Designing an antibody Fv against a D-isomer specific 2-hydroxyacid dehydrogenase catalytic domain-containing protein

The target is a D-isomer specific 2-hydroxyacid dehydrogenase catalytic domain-containing protein: MTVSTELKDYVLDLYHPDALDLIQNIPGIQAILPGDPRMGTWHSDADGLMVRSDSRLTERDFAKAQRLRVVVKQDVGVDNIDLNAAKKRSITVHNTPLSTGH

The starting Fv, with heavy (HC) and light (LC) chains each numbered sequentially: VH: EVQLVESGGGLVQPGGSLRLSCAASGYTFTNHFMNWVRQAPGKGLEWVGWIYTGNGATTYAADFKRRFTFSLDTSKSTAYLQMNSLRAEDTAVYYCAKDPPPDDPHGEYMDVWGQGTLVTVSS VL: DIQMTQSPSSLSASVGDRVTITCSASQDISKYLNWYQQKPGKAPKVLIYFANKLQSGVPSRFSGSGSGTDFTLTISSLQPEDFATYYCQQTNKSPYTFGQGTKVEIK

In silico complex, binder last:
């Protein structure tokens, strides 16, 4: 029997402080923020990623990811994310067209 | 010293099969991309694909996806290339080549290559 | 697929010459471009990665430049041991295609 009590979300890009506060207060989620020394280890234990346009998510990134299930993109467009690679590995990419205002 | 040694090349008839091995030593085998690259006699380099030694994930160039399969035996620090339905145009030297450790964000290059093993598909 | 085109396909030069080889990508590959040297009967060896980073142990006469679609490998003073074929390779998007190669011959 596998029990998970907390999911790890890595925030790979810079978000407004108000958005970081909201992210950090989601029940059941441990948010790992830019500047955290663990940022380089996200492939091994991230359950989710939060990105904007500065991070590049490639086929190699999705191949290395051990636990990743979801990527949330907060800006318009998904040019920086290899969607076919994510789909091949059953990773959902969610893009919110309203994220640019908040 | 880091070393990759290919083996298993030889002469095979069209339609035949062959399995190549790439034995690795001198570094921690897991959590690296292992590439396969081939070179027909007198021709340039052609990327065949890679396998990630951390979890067995693979990517193949489209021309090879249906006939070539990568696999691993991590207990032997060895990668394999299974080639099926071989054709004359598959005649080449086959190299395995590894990337540096994946913690370098600019580490997408083949820093160590094996010596290559020749596959000849006679018509 | 991203096509990589090298120029020239071959060249002859004298020891001490400055040699320049170019590589053009069919679309923007940022700086995800490597250069390899291959001597006859040997495996390739990386010289330059990420467009302009020199691999450890490679002589400083080798340098790389470029970004986007156009890239250059320069040998500032050609030596006899530089007789070889040179390949560029992009790693921006699979398949990680190579250029056709440039053969450098010593005059």
């Amino acid at each position: 029997m596998t029990v998970s009590t907390e999911l790890k979300d890595y925030v790979l890009d810079l978000y407004h402080p108000d958005a970081l506060d909201l992210i950090q207060n989601i029940p059941g989620i441990q948010a790992i923020l830019p500047g955290d020394p663990r940022m380089g280890t996200w492939h091994s234990d991230a359950d989710g990623l939060m990105v904007r346009s500065d991070s590049r998510l490639t086929e190699r990134d999705f191949a290395k990811a051990q636990r990743l299930r979801v990527v949330v993109k907060q800006d318009v467009g998904v040019d920086n994310i290899d969607l076919n690679a994510a789909k091949k590995r059953s990773i959902t990419v969610h893009n919110t067209p309203l994220s640019t205002g908040h | 010293e880091v070393q990759l040694v290919e083996s298993g090349g030889g002469l095979v008839q069209p339609g035949g099969s062959l399995r190549l091995s790439c034995a690795a030593s001198g570094y921690t085998f897991t959590n690296h991309f292992m590439n396969w690259v081939r070179q027909a006699p007198g021709k340039g380099l052609e990327w065949v694909g890679w396998i990630y030694t951390g979890n067995g994930a693979t990517t193949y160039a489209a021309d090879f996806k249906r006939r070539f399969t990568f696999s691993l035996d991590t207990s032997k620090s060895t990668a394999y290339l299974q080639m099926n339905s071989l054709r004359a145009e598959d005649t080449a030297v086959y190299y395995c080549a590894k990337d540096p450790p994946p913690d370098d964000p600019h580490g997408e290059y083949m820093d160590v290559w094996g010596q290559g093993t020749l596959v000849t598909v006679s018509s | 697929d991203i096509q990589m085109t090298q120029s020239p396909s071959s060249l002859s030069a004298s020891v001490g010459d400055r040699v320049t080889i170019t590589c053009s990508a069919s679309q923007d590959i940022s700086k995800y471009l490597n250069w390899y040297q291959q001597k006859p009967g040997k495996a390739p060896k990386v010289l330059i990665y990420f467009a302009n980073k020199l691999q450890s142990g490679v002589p400083s006469r080798f340098s790389g430049s470029g970004s986007g679609t156009d890239f250059t490998l320069t040998i500032s003073s050609l030596q006899p041991e530089d007789f070889a074929t040179y390949y560029c390779q992009q790693t921006n998007k699979s398949p990680y295609t190579f250029g056709q190669g440039t053969k450098v011959e010593i005059k």

All structures here are modelled, and all effects on binding are predicted from them rather than measured.

What does HC A57D do in CDR-H2? It is predicted to be helpful and becomes the baseline, the design to beat. Alanine only rests against target Ala63. Aspartate keeps that contact and adds a salt bridge to target Arg89, so the gain probably comes from pairing opposite charges.

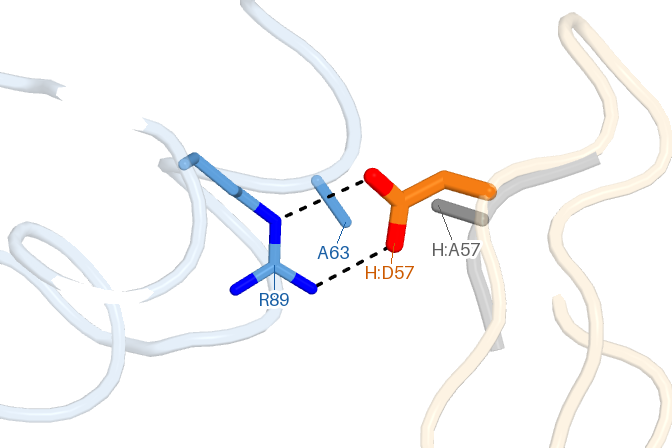
HC A57D, with the old side chain in gray, the new one in orange, and target Ala63 and Arg89 in blue. Here and below, any dashes link polar atoms that lie close in one sampled model; the discussion ignores those that don't recur across predictions.

How does LC Y32R + K93Y fare? Computed binding goes up, and both replacements join the baseline. In CDR-L1, Arg32 lies against target Arg56 as tyrosine did, despite their like charges. In CDR-L3, Tyr93 packs against target Asp82, which lysine only grazed, and LC Tyr96 gains a hydrogen bond to target Glu59. These gains may outweigh the repulsion, but neither replacement can be credited alone.

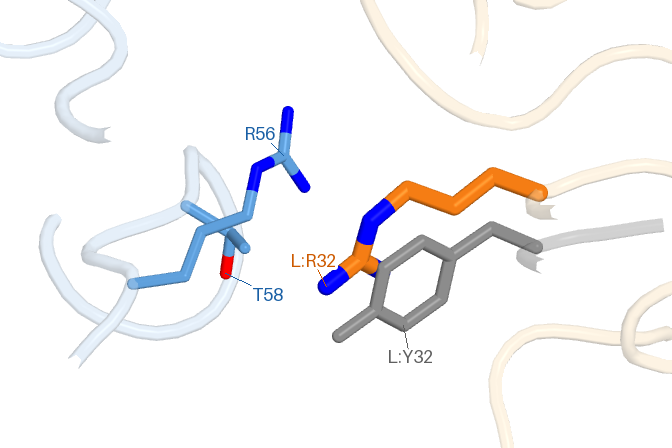
LC Y32R with target Arg56 and Thr58.

What follows from LC S94Y in CDR-L3? The design ranks far lower, and the baseline stands. Serine makes only slight contact with target Glu59, while the tyrosine variant cannot be placed reliably on the target. The ring may need more room than is available, though there are no dependable contacts to confirm this.

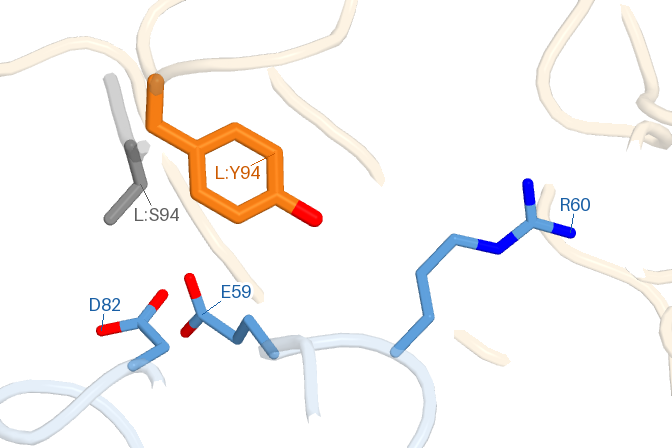
LC S94Y with target Glu59, Arg60 and Asp82.

How does CDR-H2 respond to HC T59P? The replacement is predicted to be harmful and is dropped. Threonine hydrogen-bonds to target Glu59, Lys88 and Arg89, whereas proline only brushes the first two. HC Thr58 picks up bonds to target Lys88 and Arg89, but LC Tyr96 loses its bond to target Glu59. The rearrangement apparently cannot make up for the missing hydroxyl.

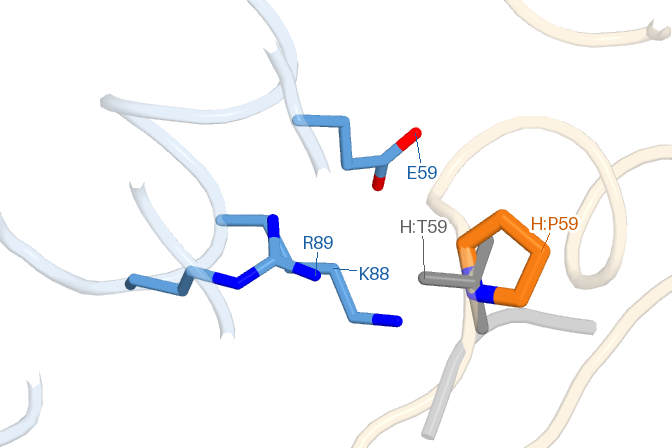
HC T59P with target Glu59, Lys88 and Arg89.

What about HC Y52H, in the same loop? By the model, this design is much less likely to bind, so tyrosine stays. Its ring lies against target Lys64, which histidine hardly reaches. A broad aromatic face probably suits the lysine's hydrocarbon stem, and a new bond from the HC Gly107 backbone to target Arg60 does not compensate.

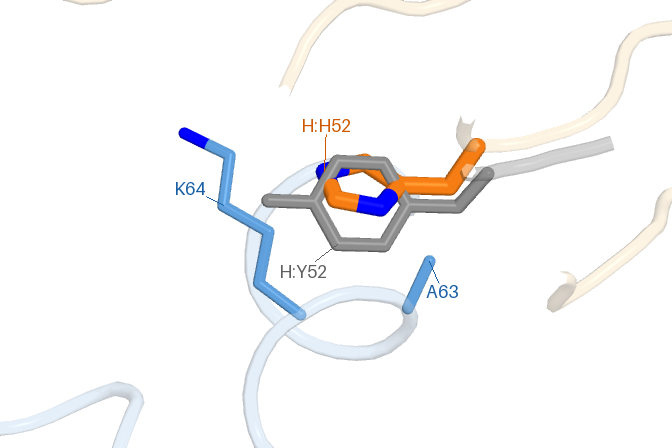
HC Y52H with target Ala63 and Lys64.

What is the effect of HC E108Q in CDR-H3? It is predicted to be advantageous and enters the baseline. Glutamine sits against target Arg60 just as glutamate did, but the backbones of HC Asp104 and Gly107 now hydrogen-bond to that arginine. Meanwhile, HC Asp99 loses its salt bridge to it, and LC Asn92 loses a bond to target Arg56. Removing the charge may let the loop settle better around the arginine, although this exchange of contacts does not clearly explain the gain.

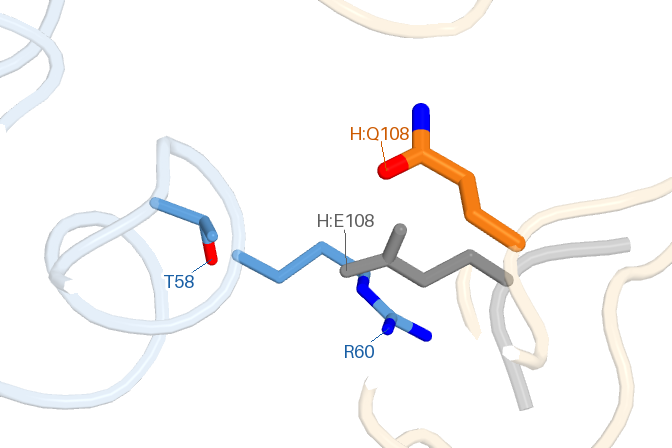
HC E108Q with target Thr58 and Arg60.

Where does HC T59K leave the design? Computed binding goes down sharply, and threonine is retained. Lysine forms a salt bridge with target Glu59 but gives up threonine's hydrogen bonds to target Glu59, Lys88 and Arg89. Other salt bridges appear, while the CDR-H3 backbone bonds to target Arg60 vanish. A short side chain that can both donate and accept hydrogen bonds seems to suit this patch of mixed charges better.

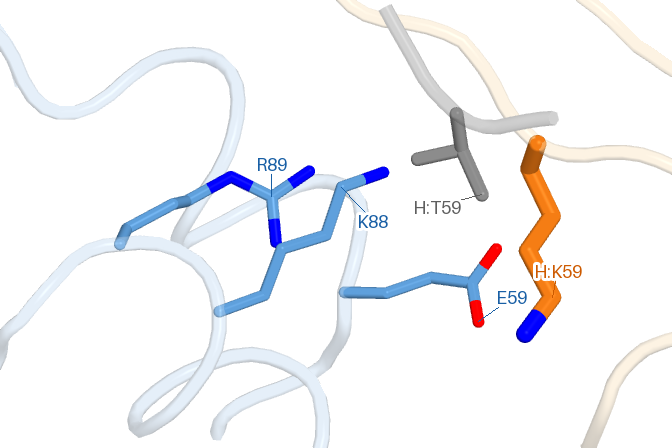
HC T59K with target Glu59, Lys88 and Arg89.

What happens with HC D104G in CDR-H3? It ranks lower and is set aside. Aspartate bonds to target Arg60 through its backbone, whereas glycine has no lasting target contact, although HC Asp99 and LC Asn92 regain their earlier links. Glycine has the same backbone atoms available, so its flexibility may be what loosens the bond.

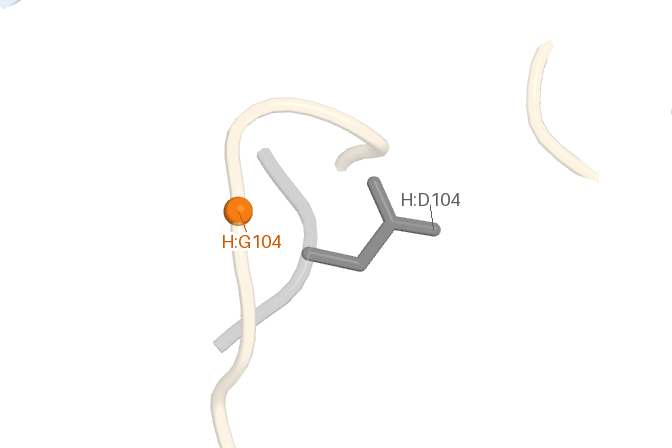
Close-up of HC D104G.

How does HC T59V + LC Y93D compare with the baseline? The pair is predicted to be damaging, and neither is kept. Valine resembles threonine in shape and still meets target Glu59, but lacks the hydroxyl and its hydrogen bonds. LC Asp93 trades tyrosine's packing for a negative charge near target Asp82. Either change could be costly, and this round cannot separate them.

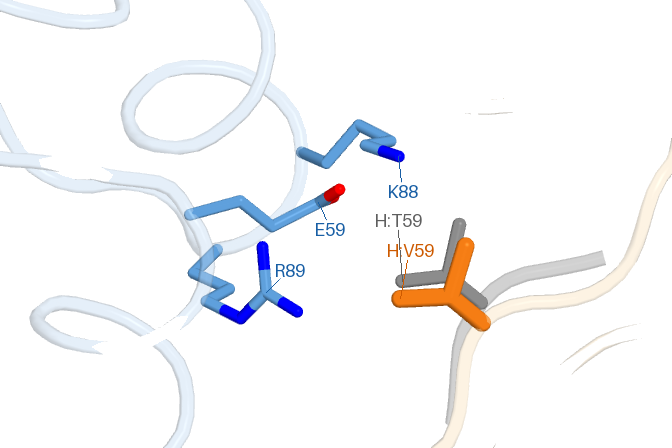
HC T59V with target Glu59, Lys88 and Arg89.

What does LC S94T bring? It is predicted to be very harmful, so serine remains. Threonine hydrogen-bonds to target Glu59, which serine only skims, and LC Asn92 gains bonds to target Arg56. However, the bonds from LC Tyr96 to target Glu59 and from HC Asp104 to target Arg60 disappear. Even an added methyl group may be enough to shift the surrounding interface.

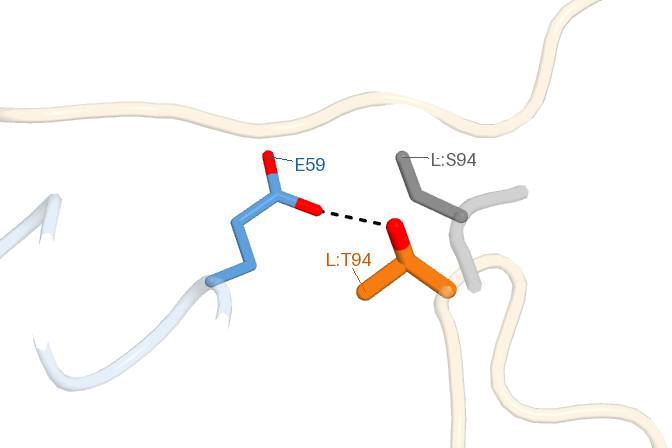
LC S94T with target Glu59.

And how does LC S94A fare? It is predicted to be tolerated, ranking about level with the baseline, which keeps serine. Both side chains make only glancing contact with target Glu59. Alongside the threonine and tyrosine rounds, this suggests that small size matters more here than a hydroxyl.

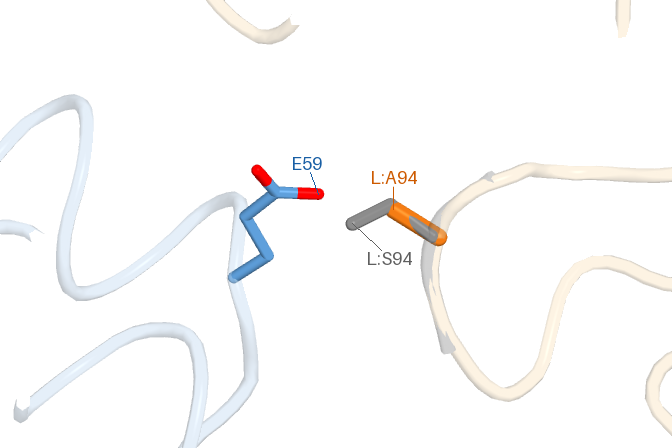
LC S94A with target Glu59.

What comes of HC D104Y? Computed binding goes down steeply, and the baseline is unchanged. The backbone bond to target Arg60 is lost, and tyrosine finds no stable partner on the target. A regained bond from LC Asn92 to target Arg56 does not offset this. As the glycine round also suggests, aspartate may help to hold the loop's shape.

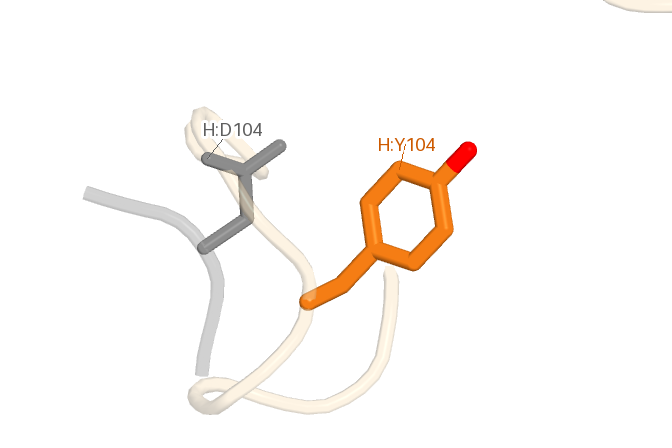
Close-up of HC D104Y.

How does HC D104W rank? It ranks far lower and is not adopted. Aspartate offers a backbone bond to target Arg60, but the tryptophan variant yields no trustworthy arrangement of the complex to compare with it. Bulk may distort the loop, which would fit the tyrosine result but remains a guess.

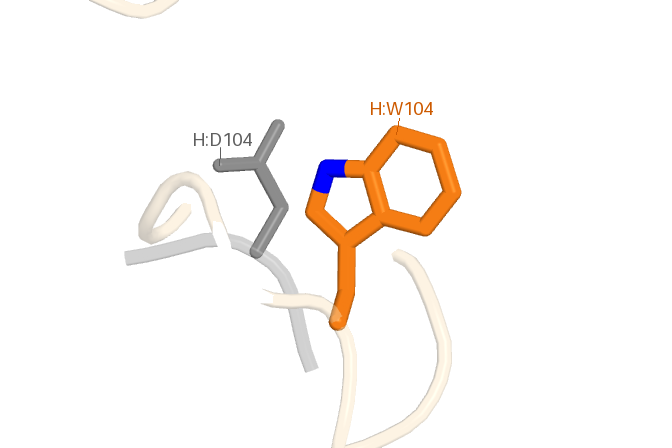
Close-up of HC D104W.

What does HC F33L + LC S94R do? The model makes this design much less likely to bind, and both replacements are discarded. In the baseline, Phe33 of CDR-H1 lies against target Arg60 and Ala63, and LC Ser94 just reaches target Glu59. The variant's placement is too uncertain to read contacts from. Losing the ring, crowding LC position 94, or both could be responsible.

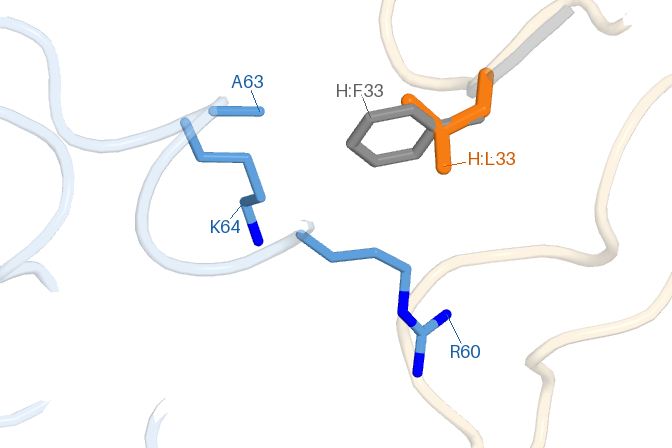
HC F33L, laid onto the earlier design's pose, with target Arg60, Ala63 and Lys64.

What is the result of HC N55K + LC R32W? The pair is predicted to be severely damaging, and the baseline holds. In CDR-H2, Asn55 bonds to the backbone of target Ala63 and rests against target Gln66. Lysine instead packs against target Ala63 and bonds to the backbones of target Phe62 and Ala65. LC Trp32 scarcely meets target Arg56, where arginine had packed. LC Asn92 gains bonds there, but HC Asp104 and LC Tyr96 lose theirs to target Arg60 and Glu59. Those losses may explain the drop, though neither replacement can be singled out.

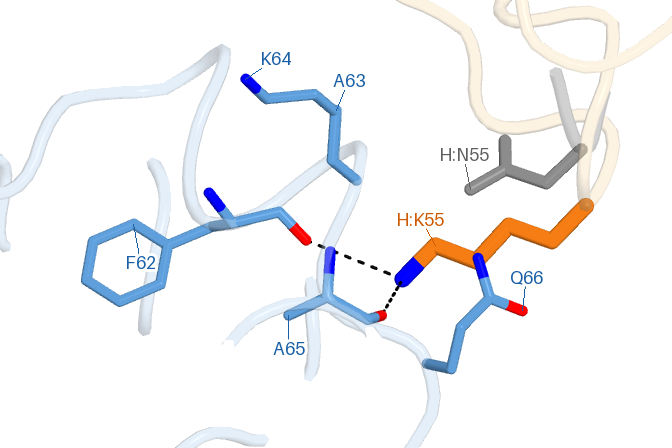
HC N55K with target Phe62 through Gln66.

The best design overall carries HC A57D + E108Q and LC Y32R + K93Y. It ranks far higher than the start, and its interface is predicted with confidence.

Its sequence is: VH: EVQLVESGGGLVQPGGSLRLSCAASGYTFTNHFMNWVRQAPGKGLEWVGWIYTGNGDTTYAADFKRRFTFSLDTSKSTAYLQMNSLRAEDTAVYYCAKDPPPDDPHGQYMDVWGQGTLVTVSS VL: DIQMTQSPSSLSASVGDRVTITCSASQDISKRLNWYQQKPGKAPKVLIYFANKLQSGVPSRFSGSGSGTDFTLTISSLQPEDFATYYCQQTNYSPYTFGQGTKVEIK

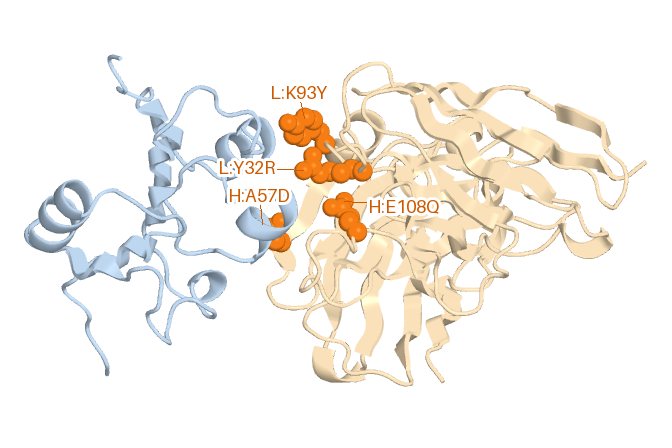
The whole final complex, with the target in pale blue, the binder in pale orange and the side chains that differ from the start as orange spheres.

Along the target helix bearing Glu59, Arg60, Ala63 and Lys64, the predictions favor aromatic packing, supplied by HC Phe33, Trp50 and Tyr52, of which only Tyr52 is tested alone. Toward target Lys88 and Arg89, they favor an acid at HC 57 and threonine's compact hydroxyl-bearing side chain at HC 59. Around target Arg60, they favor neutral glutamine at HC 108 and aspartate at HC 104, with the CDR-H3 backbone providing hydrogen bonds. LC Arg32 and Tyr93 are favored as a pair against target Arg56 and Asp82, while HC Asn55 and LC Tyr96 bond to target Ala63 and Glu59.

The predictions argue against side chains larger than serine at LC 94, histidine at HC 52, glycine or large rings at HC 104, and giving up the hydroxyl at HC 59. They also discourage gaining a salt bridge or hydrogen bond without checking what it displaces nearby.